The binder, a nanobody, covers a surface of the Acinetobacter sulfur relay protein TusB/DsrH made up of the C-terminal strand, the hydrophobic face of the helix before it, and parts of the neighbouring strands and loops. All structures and outcomes here come from prediction, and none has been measured.

Target sequence: MSNSTLFLIQGDYSKAASLLTQLQQMATPQDQIVLMAESILLYAEPALESYTLYILKADTDVLPEVKSLPLNIIDYSEFSNLLLQHTRCISLK

Starting nanobody: QLQLVESGGGLVQAGGSMRLSCAASRNIDDYAVGWHRQAPGKQRELVAKILAEYGAYADSVKGRFTISRDNTKNTVYLQMNSLKVEDTAVYYCAADGGFDRGTYWGQGTQVTVSS

Predicted structure:
């Protein structure tokens, strides 16, 4: 079990400021983040620089350029393992 | 505080099916909810977890167990199919995370699988 929290960021891009604010209020440096759907557009936000970021492969069609970047692109099986490995998991929408 | 109550346990023959329910006293949409089990003399182990619409499963139950939630009823379910004697255990639900960062456990429900 990991002491870190796994955050799922699932909100529309129009909610980016509020989602990042919520994340900053709750997260610590060792926490890990999965960006989903439209939220993958946040991949380069300065507020996220200090965290380990994951992007679901199924969502990369929204921004195909991420496939050529040094980012952690994971499939559903790998995502399921992250859920099992983290005691605390939080979904932000 | 958050209260969790498990139900649906009992005696079932091997190969049978059973559905467990975990009813929460308030909204748990922002929590991860897991089903754990503890057999006599063994450590408690996580068997399934759900967050939002995503379920994940331990290898020992994959393909046989399904976790689901009904947020209108503040309830999480564990459908257990193709039950084996080794599935015999007390099953606990736990909610972890949320905005209060709390961890909450139910009191457990016994599942006994007879051969």
């Amino acid at each position: 079990m990991s002491n870190s929290t796994l955050f799922l960021i699932q909100g529309d891009y129009s909610k980016a400021a509020s989602l990042l604010t919520q994340l900053q209020q709750m997260a610590t440096p060792q926490d890990q983040i999965v960006l989903m759907a439209e939220s993958i557009l946040l991949y380069a936000e300065p507020a996220l620089e200090s965290y380990t970021l994951y992007i679901l492969k199924a969502d990369t069609d929204v921004l195909p350029e991420v496939k050529s970047l040094p980012l952690n692109i994971i499939d559903y099986s790998e995502f399921s393992n992250l859920l099992l490995q983290h005691t605390r998991c939080i979904s932000l929408k | 505080q958050l209260q969790l109550v498990e139900s649906g346990g009992g005696l079932v023959q091997a190969g049978g099916s059973m559905r467990l329910s975990c009813a929460a006293s308030r909204n748990i949409d922002d929590y991860a909810v897991g089903w754990h089990r503890q057999a006599p003399g063994k450590q408690r182990e996580l068997v399934a977890k759900i967050l939002a619409e995503y379920g994940a499963y331990a290898d020992s139950v994959k393909g046989r167990f399904t976790i689901s939630r009904d947020n209108t009823k503040n309830t999480v379910y564990l459908q257990m199919n193709s039950l084996k004697v080794e599935d015999t255990a007390v099953y606990y639900c736990a909610a972890d995370g949320g905005f209060d960062r709390g961890t909450y456990w139910g009191q457990g429900t016994q599942v006994t699988v007879s051969s």

At the outset, the binder's CDR2 lies across the helix and strand, CDR1 sits beside the strand, and CDR3 reaches toward target M26 on another helix. Each variant is built on the running best and compared with it.

## Variant 1: Y54W/F99W

In CDR2, Y54 rests against target L8, M36, Y76 and F79, while F99 in CDR3 lies on target M26 and L92. With tryptophan at both positions, predicted binding is about the same, and the starting design stays. W54 loses L8 and W99 loses L92, so the larger rings seem to fit without finding anything new to hold.

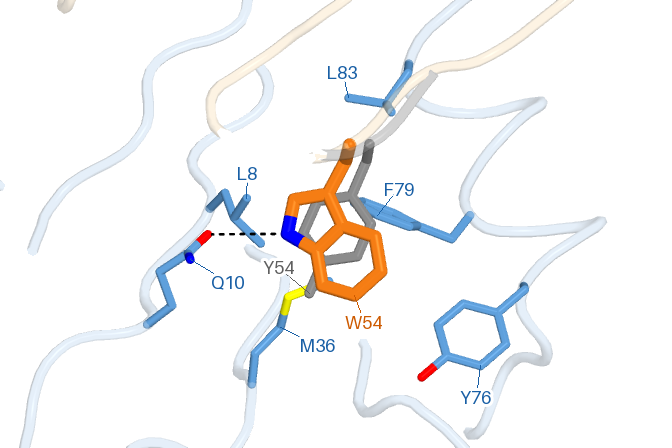
Y54W with target L8, Q10, M36, Y76, F79 and L83, showing the old side chain in gray, the new one in orange and target residues in blue. In every panel, a dashed line is a polar contact in that particular model; the description keeps to bonds found in a majority of the models.

## Variant 2: G55I

G55 in CDR2 only grazes target Y76 and S80. The isoleucine variant is predicted to bind far worse and is dropped. It cannot be placed reliably on the target. Probably a branched side chain has no room so near the helix, or the loop needs a backbone shape that favors glycine.

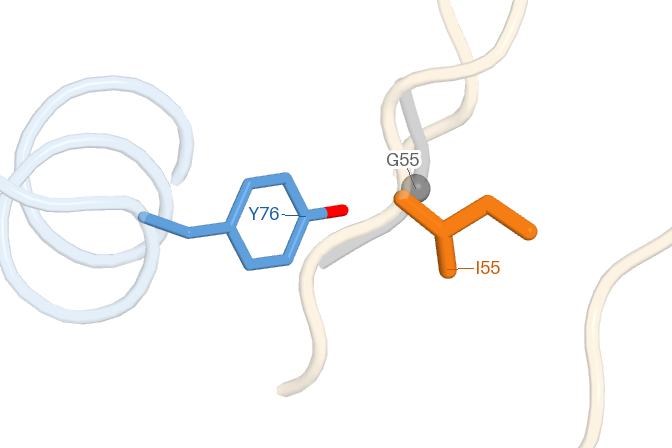
G55I beside target Y76.

## Variant 3: F99S

Serine replaces the CDR3 ring that lies on target M26 and L92. The predicted effect is negative, so F99 stays. S99 makes no lasting contact, and in CDR2, L51 loses target S91 while Y54 loses target L8. The cost may come as much from this wider loosening as from the missing ring.

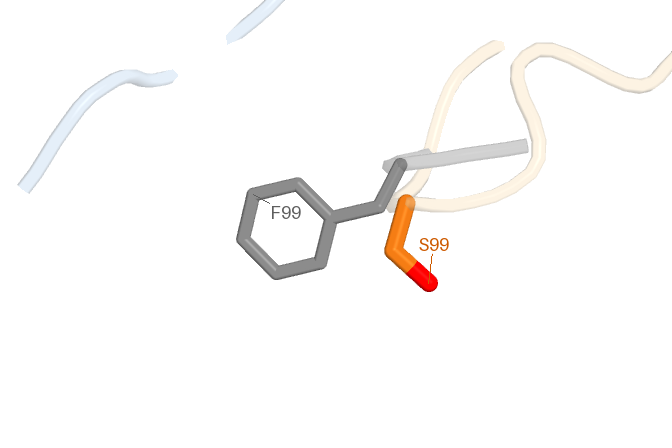
F99S, with the old binder laid onto the new pose and no target residue near enough to draw.

## Variant 4: D30N

D30 in CDR1 makes only glancing contact with target C89 and I90. Changing the acid to an amide gives a better predicted binder, which becomes the running best. N30 forms a backbone-to-backbone hydrogen bond with target S91, and its side chain also bonds to the S91 backbone. Asparagine can donate a hydrogen bond where aspartate cannot, and a neutral group is likely easier to settle against a strand edge.

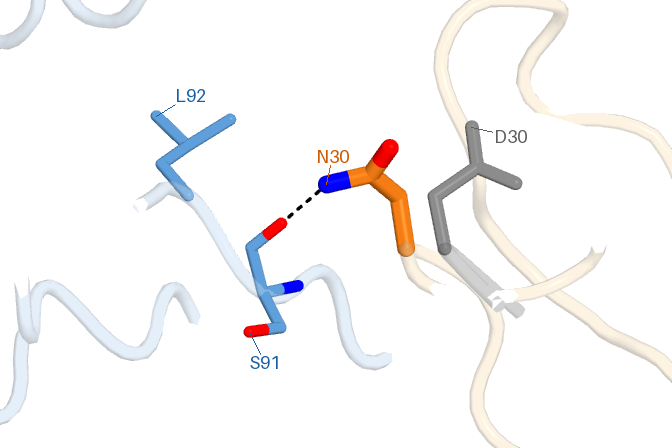
D30N with target S91 and L92.

## Variant 5: Y57H/F99M

Y57 in CDR2 brushes target L84, and binder F99 sits against target M26 and L92. Together the mutations leave predicted binding essentially unchanged, and neither is kept. H57 still just brushes L84, while M99 holds only M26. Binder G98 gains a backbone hydrogen bond to target R88, but the N30 side chain loses its bond to target S91, so gains and losses may cancel.

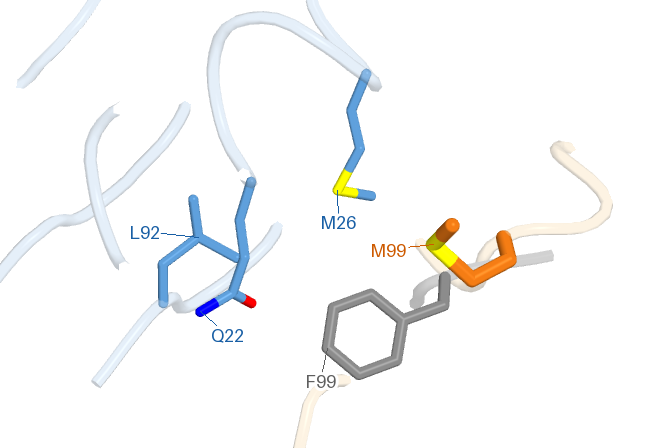
F99M among target Q22, M26 and L92.

## Variant 6: Y57W

Binder Y57, at the fringe of target L84, now changes alone. With tryptophan there, the design is predicted to bind worse, and tyrosine is retained. W57 has the same marginal contact, so the contacts do not explain the loss.

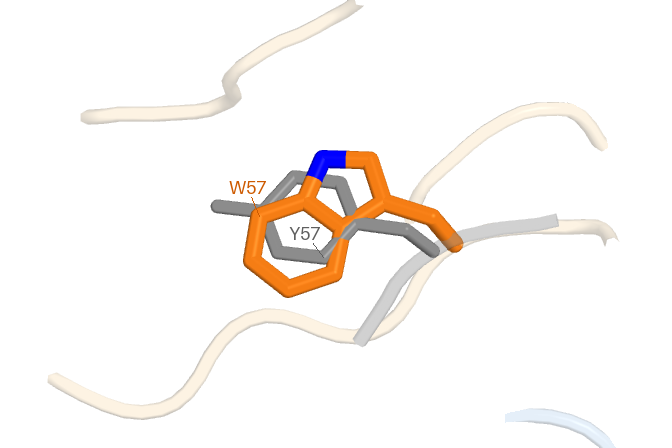
Y57W, with no target residue close enough to show.

## Variant 7: A56Y

The methyl group of A56 in CDR2 nestles against S80, L83 and L84 of the target helix. Tyrosine has a strongly negative predicted effect and is discarded. No dependable model of the complex emerges. Most likely the loop lies so close to the helix that a ring cannot fit between them.

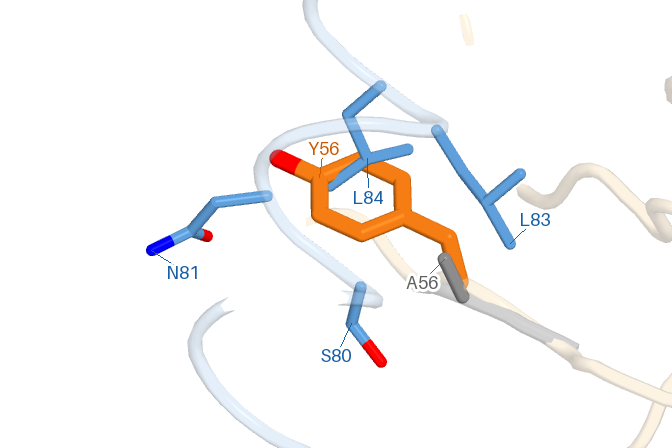
A56Y laid onto the earlier design's pose, with target S80, N81, L83 and L84.

## Variant 8: Y31N

Y31 in CDR1 has only a light contact with target C89. The asparagine variant is predicted to bind better, making D30N/Y31N the running best. N31 is no closer to engaging C89, and the changes appear elsewhere. The binder's G98 backbone gains a hydrogen bond to target R88, while its N30 side chain lets go of target S91 and F99 leaves target L92. Removing the ring may let CDR1 and CDR3 settle differently along the strand, though the evidence is indirect.

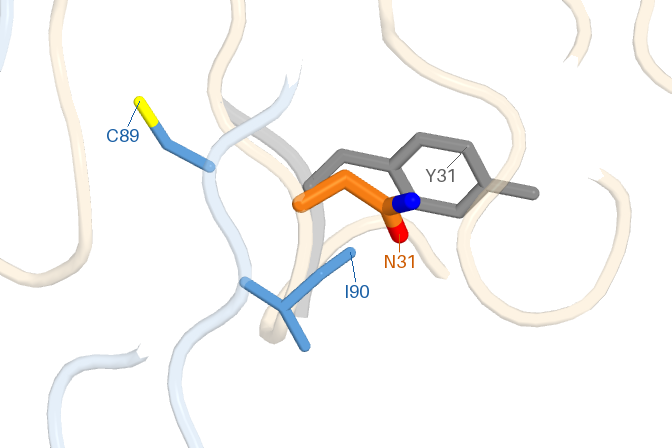
Y31N next to target C89 and I90.

## Variant 9: A52D

A52 in CDR2 sits just within reach of target L8, Q10, S91 and K93. The predicted effect of aspartate is neutral, and alanine stays. Yet D52 hydrogen-bonds to Q10 and S91 and forms a salt bridge with K93. Binder Y54 also bonds to Q10, and N30 recovers its side-chain bond to S91. The price of stripping water from these polar groups may offset what the bonds provide.

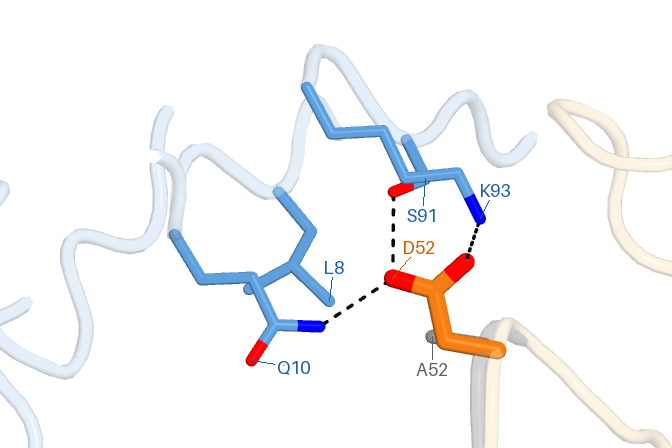
A52D with target L8, Q10, S91 and K93.

## Variant 10: G98A

G98 in CDR3 hydrogen-bonds through its backbone to target R88. Alanine makes neither a better nor a poorer predicted binder and is not carried forward. The bond survives, binder G97 adds its own backbone bond to R88, and the N30 side chain regains target S91. Position 98 seems to work through its main chain, with room for a methyl group.

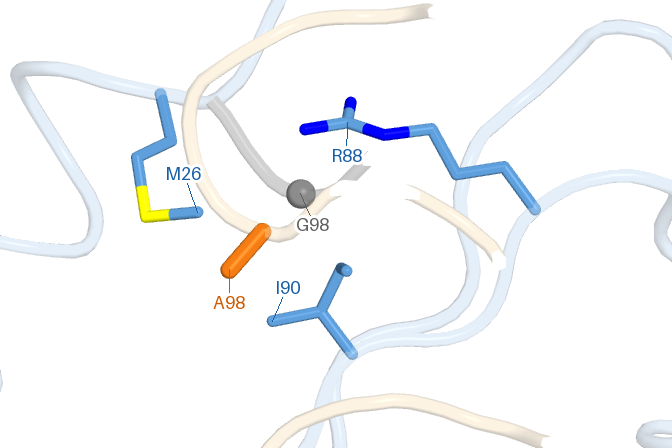
G98A near target M26, R88 and I90.

## Variant 11: F99L

In the running best, binder F99 leans only on target M26. The leucine variant is predicted to bind about as well, and F99 remains. L99 keeps the M26 contact, which suggests that it does not require an aromatic ring.

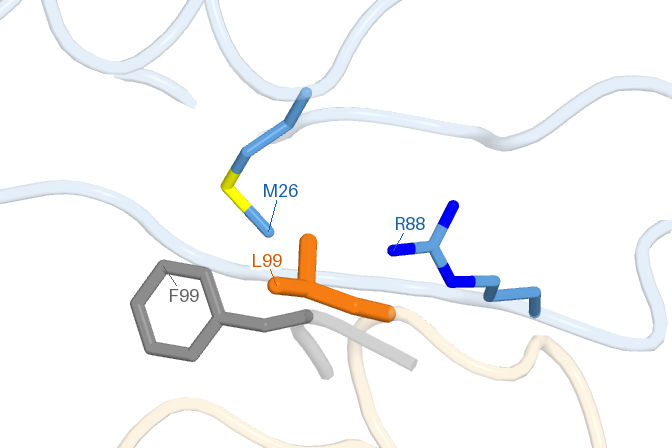
F99L beside target M26 and R88.

## Variant 12: D96L

D96 in CDR3 lies against target R88 and hydrogen-bonds to the backbone of target C89. Predicted binding hardly moves with leucine, so the running best stands. L96 trades those contacts for one with target T87. Meanwhile binder G97 bonds to target R88, the N30 side chain bonds to target S91, and F99 meets target I90, perhaps compensating for the lost aspartate.

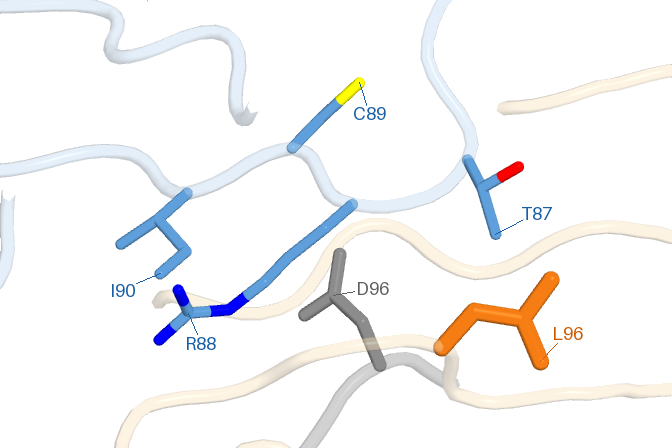
D96L along target T87, R88, C89 and I90.

## Variant 13: F99T

Threonine replaces the binder ring resting on target M26. There is no appreciable predicted effect, and the mutation is left behind. T99 only skims target M26 and R88, so close packing here appears dispensable in this design. Serine may have fared differently because it lacks threonine's methyl group, or because it was tried before CDR1 changed.

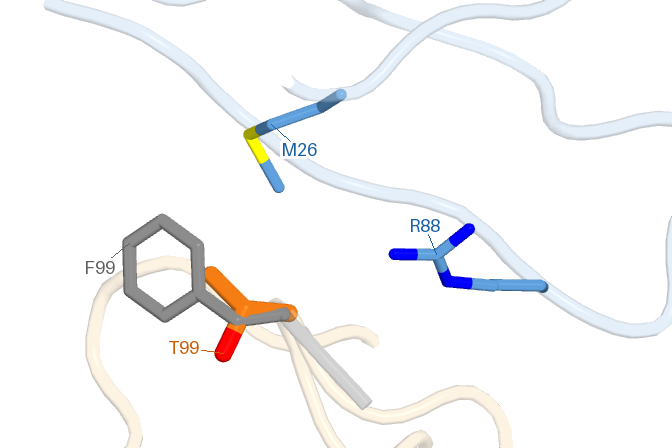
F99T with target M26 and R88.

## Variant 14: L51R

L51 in CDR2 is tucked between helix and strands, touching target L8, L83, C89, I90 and S91. Arginine makes a far poorer predicted binder and is rejected. The variant finds no convincing position on the target, plausibly because a long, charged side chain cannot be buried in this mostly hydrophobic hollow.

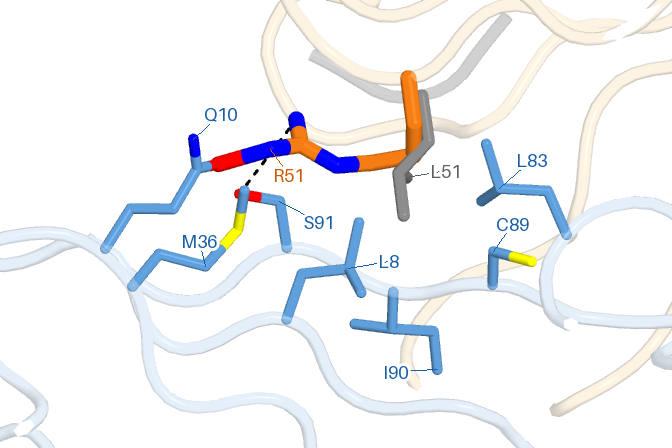
L51R amid target L8, Q10, M36, L83, C89, I90 and S91.

## Variant 15: A32L

A32 in CDR1 pairs its backbone with that of target C89 and sets its methyl group against the same residue. The predicted effect of leucine is large and negative, and it is not kept. Both C89 interactions persist, and the only loss is the packing of binder K49 against target L83. Crowding beside the paired backbones is a reasonable guess, but the contacts alone hardly account for so large a drop.

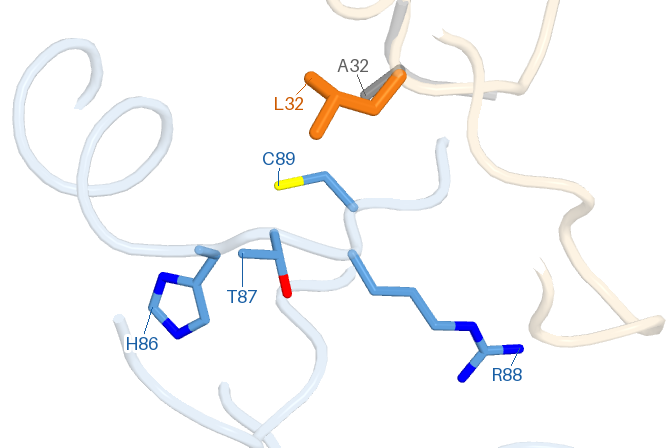
A32L facing target H86, T87, R88 and C89.

## Variant 16: A32G/G102D

Binder A32 has its backbone bond and side-chain contact with target C89, while G102 in CDR3 has no consistent partner. The pair is predicted to bind better and joins the running best. G32 keeps the backbone bond, and D102 lightly touches target R88. K49 in CDR2 shifts onto C89, giving up its packing against target L83 and its bonds to the backbones of target L83 and H86. Binder F99 gains target Q25, and R101 hydrogen-bonds to target T5. Glycine may make room for K49, and aspartate may ease the repulsion between binder R101 and target R88, but neither mutation was tried alone, so neither can take the credit.

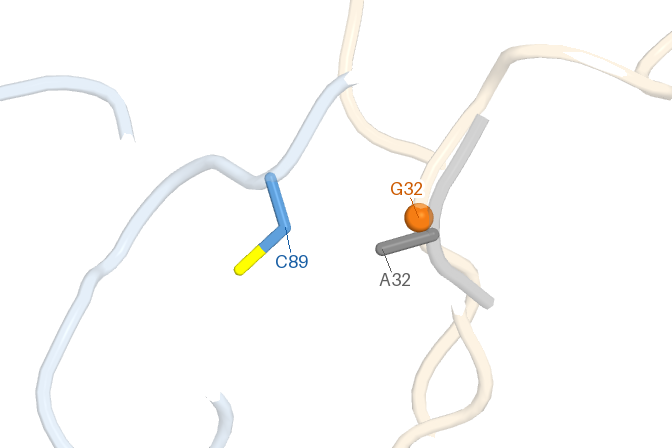
A32G beside target C89.

## What the target wants

The overall best design carries D30N/Y31N/A32G/G102D and is predicted to bind far better than the start, with a confidently modelled interface.

Final sequence: QLQLVESGGGLVQAGGSMRLSCAASRNIDNNGVGWHRQAPGKQRELVAKILAEYGAYADSVKGRFTISRDNTKNTVYLQMNSLKVEDTAVYYCAADGGFDRDTYWGQGTQVTVSS

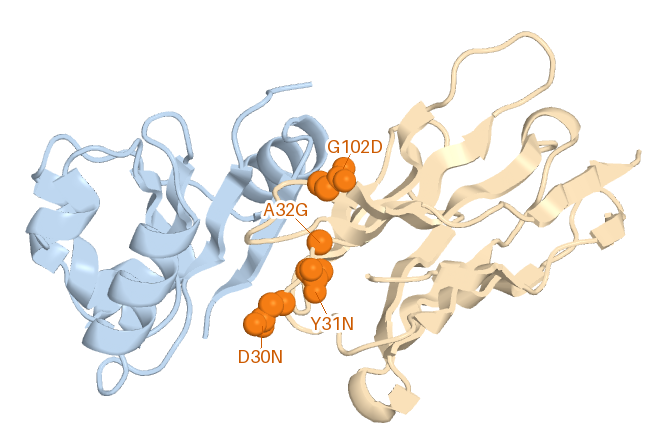
The whole final complex, with the target pale blue, the binder pale orange and side chains that differ from the start as orange spheres.

The predictions favor a hydrophobic core supplied by CDR2: leucine at 51 in the hollow around target L8, L83 and I90, and an aromatic residue at 54 against target M36, Y76 and F79. Glycine at 55 and alanine at 56 suit the close approach to the helix, with framework L46 covering target L84.

Along the target strand, they favor a compact CDR1 that pairs backbone with backbone. That means asparagine at 30 opposite target S91, asparagine over tyrosine at 31, and a very small residue at 32 opposite target C89, with glycine doing best in combination with D102.

CDR3 looks more forgiving. D96 meets target R88 and C89, and R101 hydrogen-bonds to target T5 and M26 and forms a salt bridge with target D31, although R101 itself was never varied. Positions 96, 98 and 99 accept some substitutions without predicted gain, and extra polar bonds from CDR2 position 52 bring none either. The predictions argue most strongly against arginine at binder position 51 and bulk at 32, 55 or 56, and also disfavor tryptophan at 57 and serine at 99.